Interviewer: The target is a bacterial Pleckstrin homology domain-containing protein from Bombilactobacillus bombi, and the binder is a nanobody.

The target sequence is MNNRIEVNDKRLTIVPIGLDKLWSFKSKLSIPLDHVVGATIDAGIWKDQKGIRNPGLGLPNKLAGTFISQGERTFWNAIIKDDPIVIQLRNEEFVRIVVSMPRSQARQIVDRINSSI

The starting nanobody is QVQLVESGGGMVQPGGSLRLSCAASGFALRLYAMAWVRRAPGKGPEWVSTIRAFDGKTYYADSVKGRFTISRDNAKNTLYLQMNSLKPEDTALYYCARVPPGSSDYSSLDLDYWGQGTQVTVSS

Here is the predicted structure of the unmutated complex.
Amino acid sequence: MNNRIEVNDKRLTIVPIGLDKLWSFKSKLSIPLDHVVGATIDAGIWKDQKGIRNPGLGLPNKLAGTFISQGERTFWNAIIKDDPIVIQLRNEEFVRIVVSMPRSQARQIVDRINSSI
Amino acid sequence: QVQLVESGGGMVQPGGSLRLSCAASGFALRLYAMAWVRRAPGKGPEWVSTIRAFDGKTYYADSVKGRFTISRDNAKNTLYLQMNSLKPEDTALYYCARVPPGSSDYSSLDLDYWGQGTQVTVSS
Repeated sequence: MNNRIEVNDKRLTIVPIGLDKLWSFKSKLSIPLDHVVGATIDAGIWKDQKGIRNPGLGLPNKLAGTFISQGERTFWNAIIKDDPIVIQLRNEEFVRIVVSMPRSQARQIVDRINSSI
Repeated sequence: QVQLVESGGGMVQPGGSLRLSCAASGFALRLYAMAWVRRAPGKGPEWVSTIRAFDGKTYYADSVKGRFTISRDNAKNTLYLQMNSLKPEDTALYYCARVPPGSSDYSSLDLDYWGQGTQVTVSS
């Protein structure tokens, strides 16, 4: 499972790679940086109630797609063995994005997002 | 360097209130889940409460639910614990601590940075 995350001066772009485009029902998410509140690595997010898939894949070790809990939409593309990056949003259909990467890559991306906003 | 400094402890009668503060330096508090842990005399550490980054979702040990409130002020880089309806069994040294990014359990005692603690004593 792979995600490509790109940050430029104006936008955060998240691209699920390969079969994850299929399982997440998204080929790309593009978010204005001024809609990004921040990013962090938080493995505790796996303990949240994920809510209803609409649409998405939900396995014990993998979540992909859109999940709705208490009126809030979260986009997931994460496997439990990697570190989940939680990206908090404002003024978007998703209140947060949760994507996973190996620890060193996750830290680099989180630092890059937070320094760009 | 990461530093956490608690304050606000003291002696109070049962039913009283105290507010603890934890000043953080060396990292941005808004980016981490943060916890309070206490150690009563002669006992091991007990998780008390955690507040999550960003949305500020809060978690409490059953023993303190409804009486304690965790909060933070990101602009002051400070974590708080409001303790109401205090009982003698709340007597303990209270620590603030940072939840490691890889922790999947907000009630875990495996925390990466700890303060020195502030003493709370509840006695009649």

Where do they meet?

Designer: At a patch of target strands and adjoining helices, centred on Val37 to Asp48. All structures and outcomes here are computed, not measured, with each effect coming from a comparison of predicted interfaces. Numbering runs sequentially along each chain and follows no antibody scheme.

Interviewer: What does the candidate p.Ser104Tyr + p.Asp105Glu do in CDR3?

Designer: Binder Ser104 rests against target Ala43 and hydrogen-bonds through its backbone to Lys47, while Asp105 has no regular partner. The modelled interaction gets stronger, and both replacements are kept. Tyr104 meets target Ile80, and Glu105 forms a salt bridge with target Lys47. Longer reach may help at either position.

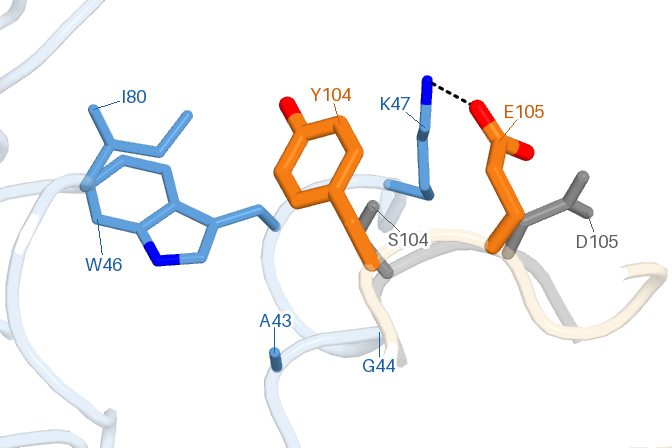
The replacements p.Ser104Tyr + p.Asp105Glu, with old side chains gray, new ones orange, and target residues including Lys47 and Ile80 blue. Here and below, any dashes link polar atoms that lie close in one sampled model; only those that persist from model to model count as bonds in the text.

Interviewer: Building on that, what about p.Phe54Gln in CDR2?

Designer: Phe54 lies across target Gly38, Ala39, Thr40 and Gln88. The predicted interaction becomes much weaker than in the best design so far, so phenylalanine stays. Gln54 hydrogen-bonds to target Asp42 and Gln88 and touches Val86, but the salt bridges from binder Asp55 to target Arg96 and binder Lys57 to target Asp48 disappear. This strand surface probably prefers a broad nonpolar cover.

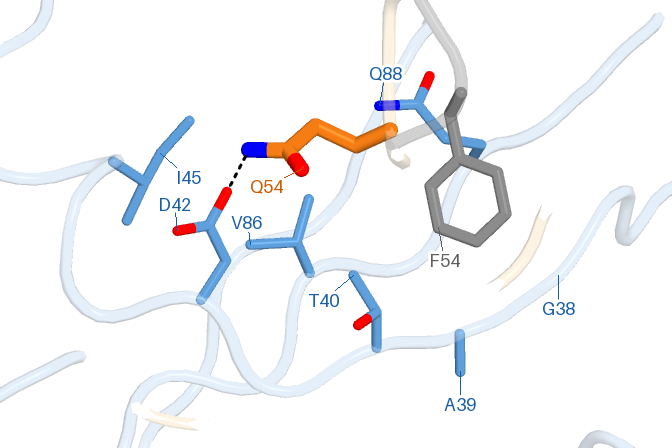
The replacement p.Phe54Gln beside target Gly38, Thr40, Asp42 and Gln88.

Interviewer: And p.Leu31Ile + p.Leu109Tyr?

Designer: Leu31 in CDR1 touches target Asn114 and bonds through its backbone to Thr40; Leu109 in CDR3 has no lasting contact. The modelled interaction is far weaker, and the pair is dropped. Ile31 keeps the backbone bond but leaves Asn114, Tyr109 finds no partner, and binder Arg30 loses its hydrogen bond to the target Val37 backbone. These small changes hardly explain so large a loss.

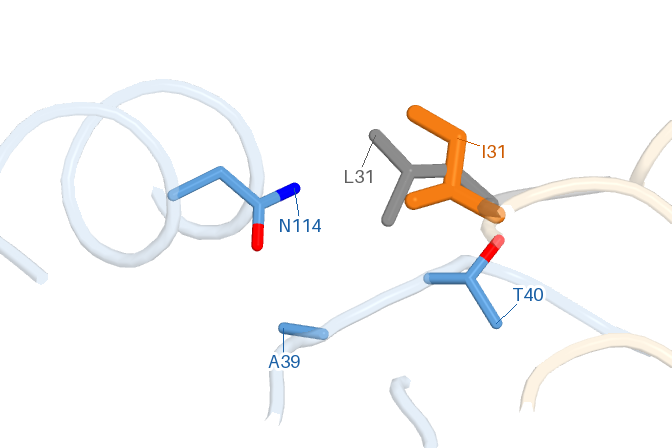
The replacement p.Leu31Ile near target Ala39, Thr40 and Asn114.

Interviewer: How does p.Leu31Phe + p.Arg52Ser fare?

Designer: Leu31 sits by target Thr40 and Asn114, and Arg52 in CDR2 pairs with target Asp48, close to the positive Arg96. This candidate is rejected, with a much weaker predicted interaction. The nanobody docks differently, with Phe31 against target Gly38, Asn114 and Ile117, and Ser52 unengaged. Added bulk or the missing charge could be responsible.

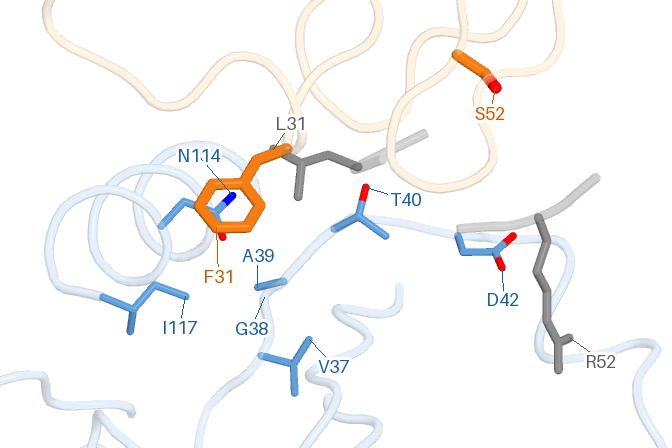
The replacements p.Leu31Phe + p.Arg52Ser with target Gly38, Asn114 and Ile117.

Interviewer: What happens with p.Gly102Val in CDR3?

Designer: Gly102 only grazes target Ala43 and Arg103. The modelled interaction strengthens, making this the best design so far. Val102 leans against target Arg103, although binder Leu31 loses touch with target Asn114. A side chain here plausibly fills space that glycine leaves empty.

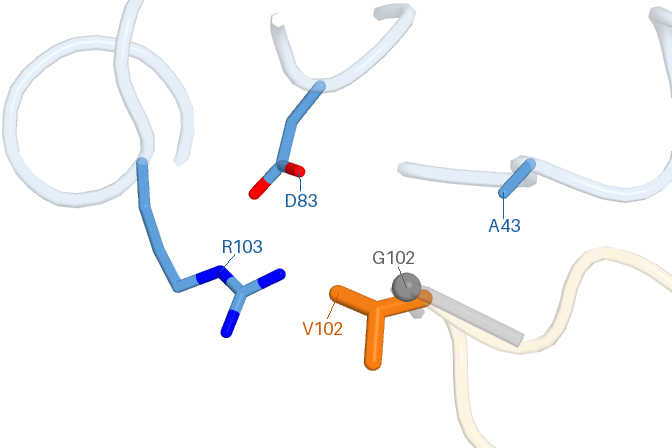
The replacement p.Gly102Val among target Ala43, Asp83 and Arg103.

Interviewer: And p.Val102Trp at the same position?

Designer: Valine's partner is target Arg103. With tryptophan the predicted interaction gets weaker, so valine remains. Trp102 touches the same arginine and gains nothing else. The contacts do not explain the loss, though the wide, rigid ring may fit awkwardly.

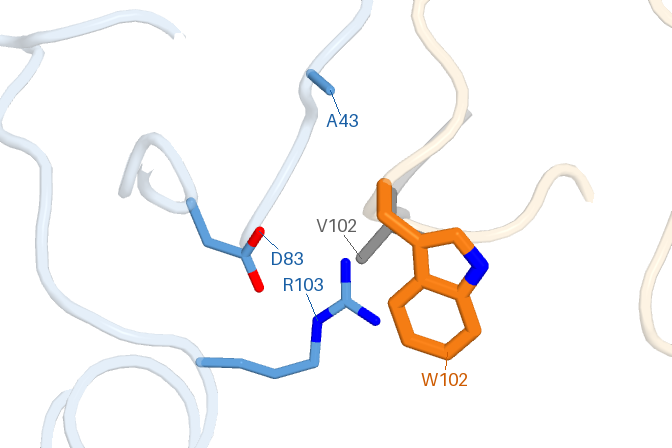
The replacement p.Val102Trp among target Ala43, Asp83 and Arg103.

Interviewer: What does p.Tyr104Pro do?

Designer: Tyr104 now nestles against target Trp46 and Ile80. The modelled interaction is essentially unchanged, and tyrosine is retained. Pro104 merely brushes target Ala43, Gly44 and Lys47, and binder Arg30 loses its bond. Neither that bond nor the tyrosine ring seems essential, though proline might compensate by stiffening the loop.

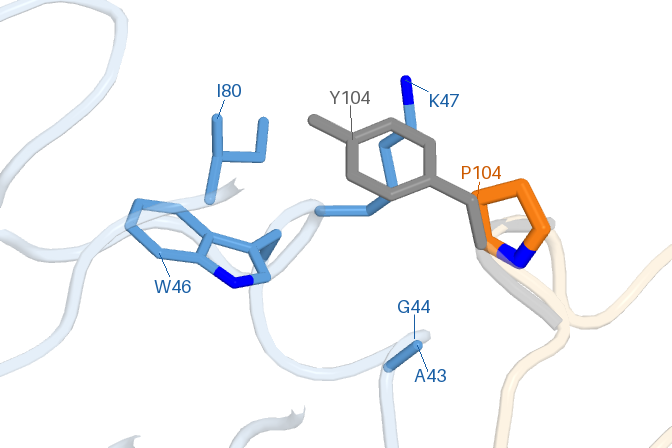
The replacement p.Tyr104Pro near target Trp46, Lys47 and Ile80.

Interviewer: What about p.Arg52Asp + p.Pro101Ile?

Designer: Arg52 pairs with target Asp48, while Pro101 in CDR3 rests on target Ile41 and shares a backbone hydrogen bond with Ala43. The predicted interaction weakens sharply, and neither replacement is kept. No reliable arrangement emerges, so new contacts cannot be read. Asp52 might repel target Asp48, but the proline change could matter as much.

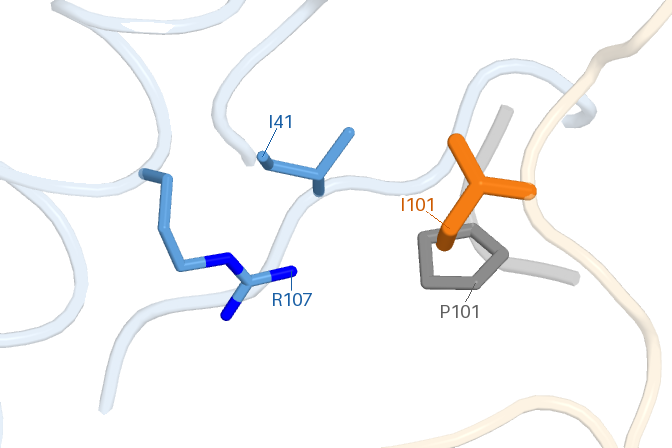
The replacement p.Pro101Ile, laid onto the earlier design's pose, with target Ile41 and Arg107.

Interviewer: And p.Pro101Phe + p.Ser103Gly?

Designer: Binder Pro101 and Ser103 bond backbone to backbone with target Ala43 and Gly44, respectively. A far weaker modelled interaction rules this candidate out. Phe101 reaches target Ile41, Asp83 and Arg103, but both backbone bonds vanish, as does binder Asp55's salt bridge. The loop probably loses a shape that aligns it with the target.

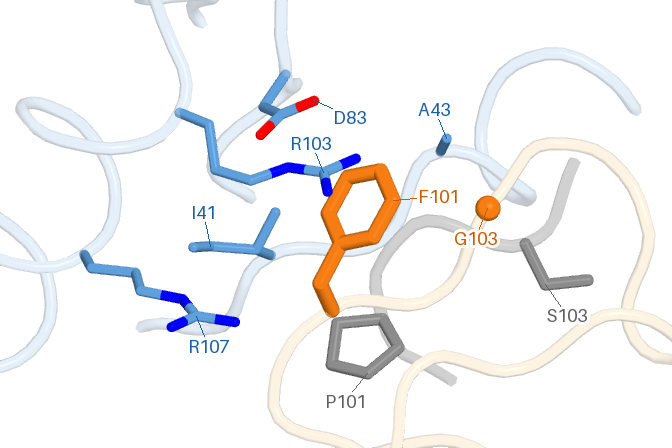
The replacements p.Pro101Phe + p.Ser103Gly with target Ile41, Ala43, Asp83 and Arg103.

Interviewer: How about p.Ser103Thr + p.Tyr104Ser?

Designer: Ser103 bonds to target Gly44, and Tyr104 contacts target Trp46 and Ile80. The predicted interaction gets weaker, so both are left as they are. Thr103 loses the backbone bond, and Ser104 touches only target Ala43. Since proline can stand in for the tyrosine, the lost bond is a plausible cause, though it is not isolated.

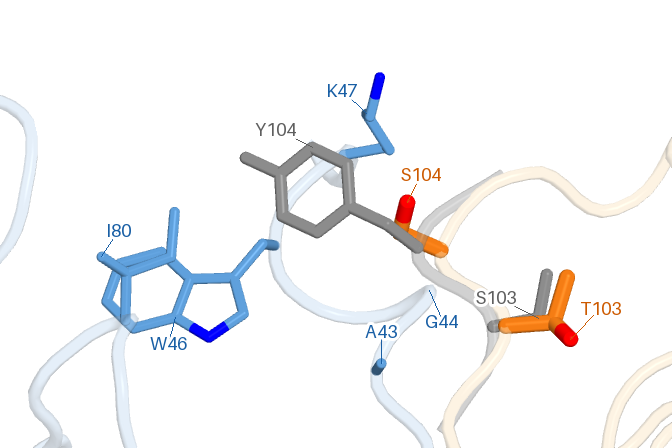
The replacements p.Ser103Thr + p.Tyr104Ser beside target Ala43, Gly44, Trp46 and Ile80.

Interviewer: What comes of p.Pro101Phe + p.Glu105Tyr?

Designer: Pro101 holds target Ile41 and Ala43, and Glu105 pairs with target Lys47. The modelled interaction is much weaker, and the candidate is set aside. Phe101 touches target Ile41 and Arg103 without the backbone bond, while Tyr105 meets Lys47 without a charge to offer. Binder Asp55 leaves target Arg96 and sits near the similarly negative Asp48, suggesting that the disturbance spreads to CDR2.

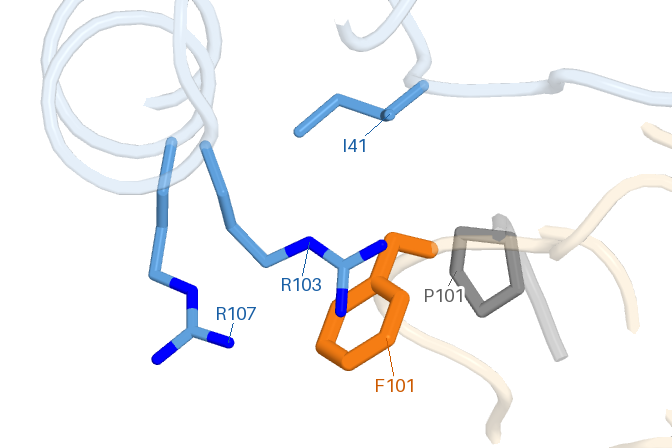
The replacement p.Pro101Phe near target Ile41, Arg103 and Arg107.

Interviewer: And p.Phe54Leu + p.Tyr106Lys?

Designer: Phe54 covers the strands around target Ala39. Tyr106 in CDR3 lies against target Asp42 and Gly44, hydrogen-bonding to Asp42 and the Ile45 backbone. The predicted interaction weakens, so both aromatics stay. Leu54 keeps phenylalanine's partners, whereas Lys106 only skims target Lys47. That points toward the loss of tyrosine, without clearing leucine.

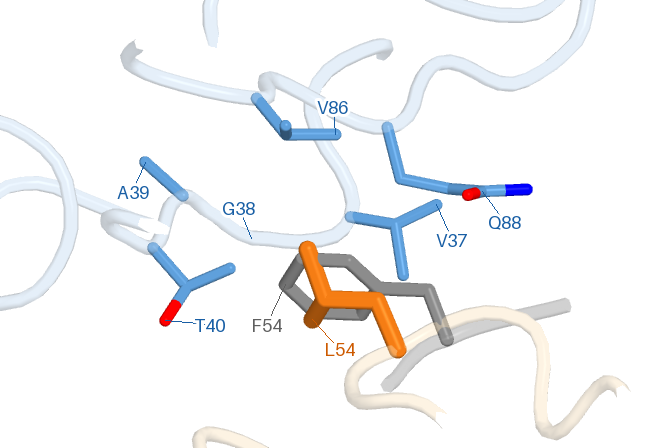
The replacement p.Phe54Leu over target Gly38, Ala39, Thr40 and Gln88.

Interviewer: What follows from p.Asp55Tyr + p.Tyr104Asp?

Designer: Asp55 pairs with target Arg96, and Tyr104 adjoins target Trp46 and Ile80. The modelled interaction gets far weaker, and neither change is adopted. Tyr55 touches target Gln88, and new salt bridges join Asp104 to target Lys47 and binder Arg52 to target Asp42. These apparently cannot offset losses that include the Arg96 bridge and binder Ser103's backbone bond.

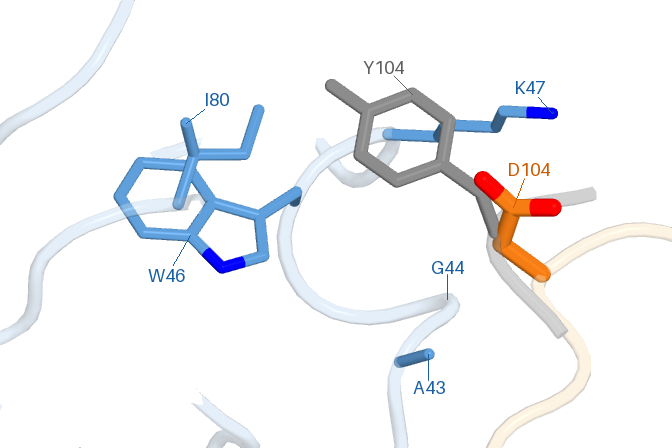
The replacement p.Tyr104Asp with target Ala43, Trp46, Lys47 and Ile80.

Interviewer: How does p.Phe54Met + p.Tyr106Ala turn out?

Designer: Phe54 spans target Gly38 to Thr40 and Gln88, while Tyr106 engages target Asp42, Gly44 and Ile45. This pair is discarded because the predicted interaction is much weaker. Met54 still covers the strands, but Ala106 has no stable contact, and binder Val102 parts from target Arg103. Removing the tyrosine may loosen CDR3, though methionine could contribute to the loss.

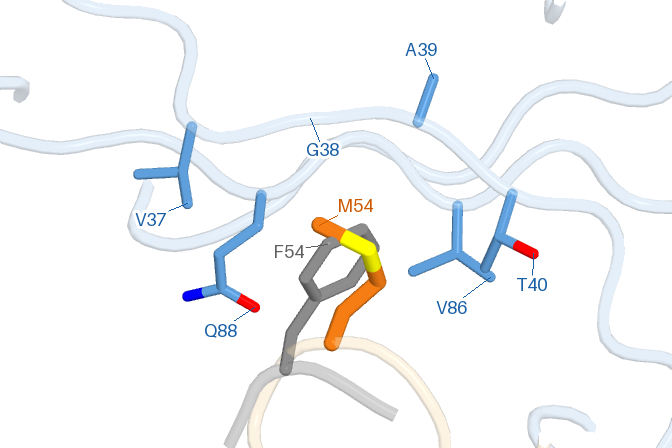
The replacement p.Phe54Met over target Val37, Gly38, Thr40 and Gln88.

Interviewer: What about p.Tyr104Met + p.Tyr106His?

Designer: Between them, these tyrosines contact target Asp42, Gly44 to Trp46, and Ile80. The modelled interaction weakens greatly, so both remain. The nanobody's placement is too uncertain to assign contacts. Histidine may be too short to reproduce Tyr106's hydrogen bonds, but its effect cannot be separated from methionine's.

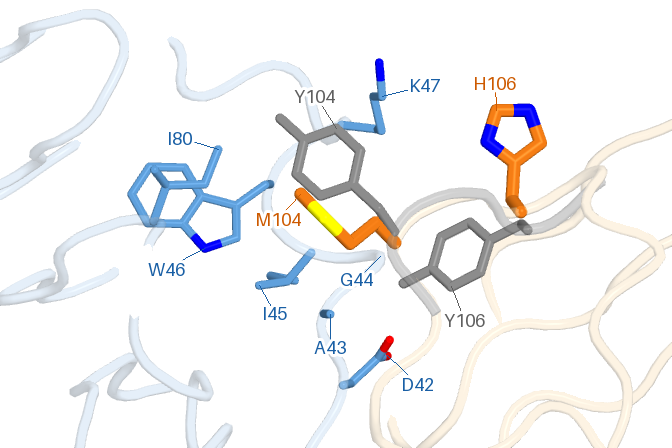
The replacements p.Tyr104Met + p.Tyr106His, laid onto the earlier design's pose, with target Asp42, Gly44, Trp46 and Ile80.

Interviewer: And p.Pro101Ile by itself?

Designer: Pro101 supplies the contact with target Ile41 and the backbone bond to Ala43. The predicted interaction becomes far weaker, and proline stays. Ile101 touches target Ile41, Arg103 and Arg107, and binder Val102 gains a backbone bond to Ile41 while leaving Arg103. The Ala43 bond and binder Asp55's bridge are gone. This single change suggests that proline sets the loop's alignment, which extra nonpolar contact cannot replace.

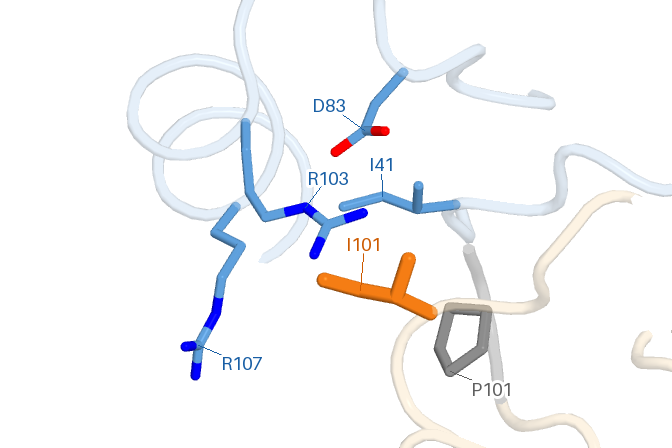
The replacement p.Pro101Ile among target Ile41, Asp83, Arg103 and Arg107.

Interviewer: What happens with p.Ala28Ser + p.Val102Arg?

Designer: Ala28 in CDR1 has no consistent partner, and Val102 rests against target Arg103. The modelled interaction gets stronger, and both replacements carry forward. Ser28 stays unengaged, while Arg102 keeps the Arg103 contact and adds a salt bridge to target Asp83. That bridge likely outweighs repulsion between the arginines, although a contribution from serine is not excluded.

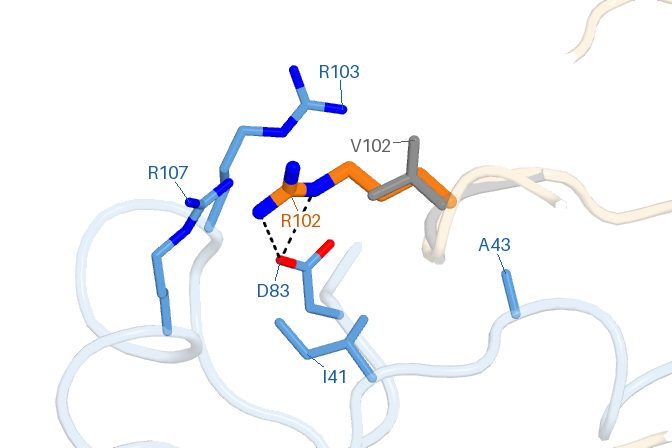
The replacement p.Val102Arg beside target Asp83 and Arg103.

Interviewer: And p.Arg52Ser + p.Glu105Asp?

Designer: Arg52 and Glu105 form salt bridges with target Asp48 and Lys47, respectively. The predicted interaction is much weaker, and the candidate is dropped. There is no dependable docking to inspect. Serine removes one charge and aspartate shortens the other's reach, so either bridge may be at stake.

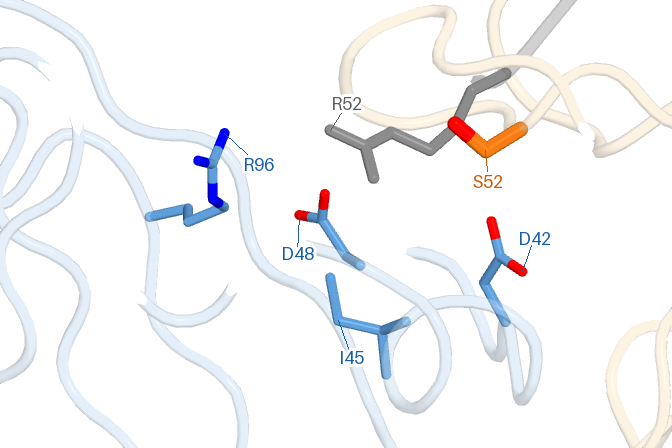
The replacement p.Arg52Ser near target Asp42, Asp48 and Arg96.

Interviewer: Which design comes out best overall?

Designer: The one carrying p.Ala28Ser + p.Gly102Arg + p.Ser104Tyr + p.Asp105Glu. Its modelled interaction is far stronger than the starting nanobody's, and its interface is predicted with confidence.

Its sequence is QVQLVESGGGMVQPGGSLRLSCAASGFSLRLYAMAWVRRAPGKGPEWVSTIRAFDGKTYYADSVKGRFTISRDNAKNTLYLQMNSLKPEDTALYYCARVPPRSYEYSSLDLDYWGQGTQVTVSS

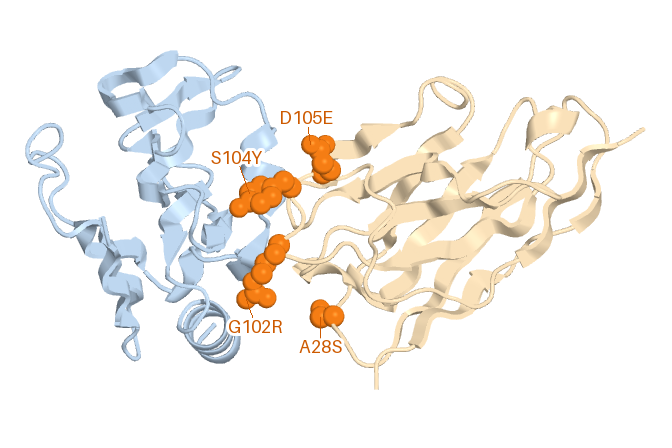
The whole final complex, with the target pale blue, the binder pale orange, and side chains that differ from the start as orange spheres.

Interviewer: So what does this target want from a binder?

Designer: The predictions favor a CDR3 whose backbone bonds to target Ala43 and Gly44 through Pro101 and Ser103, together with Phe54 lying across the strands. Single replacements support Pro101 and Phe54 most directly. Paired changes also point to Tyr106 against target Asp42 and, less clearly, Leu31 beside target Thr40.

Around that core, they favor complementary charges: binder Arg52 and Lys57 for target Asp48, Asp55 for target Arg96, Glu105 for target Lys47, and Arg102 for target Asp83. Binder position 104 is more forgiving, accepting tyrosine or proline. They disfavor bulky replacements at 101, tryptophan at 102, glutamine at 54, and new contacts that come at the cost of the existing backbone bonds and salt bridges.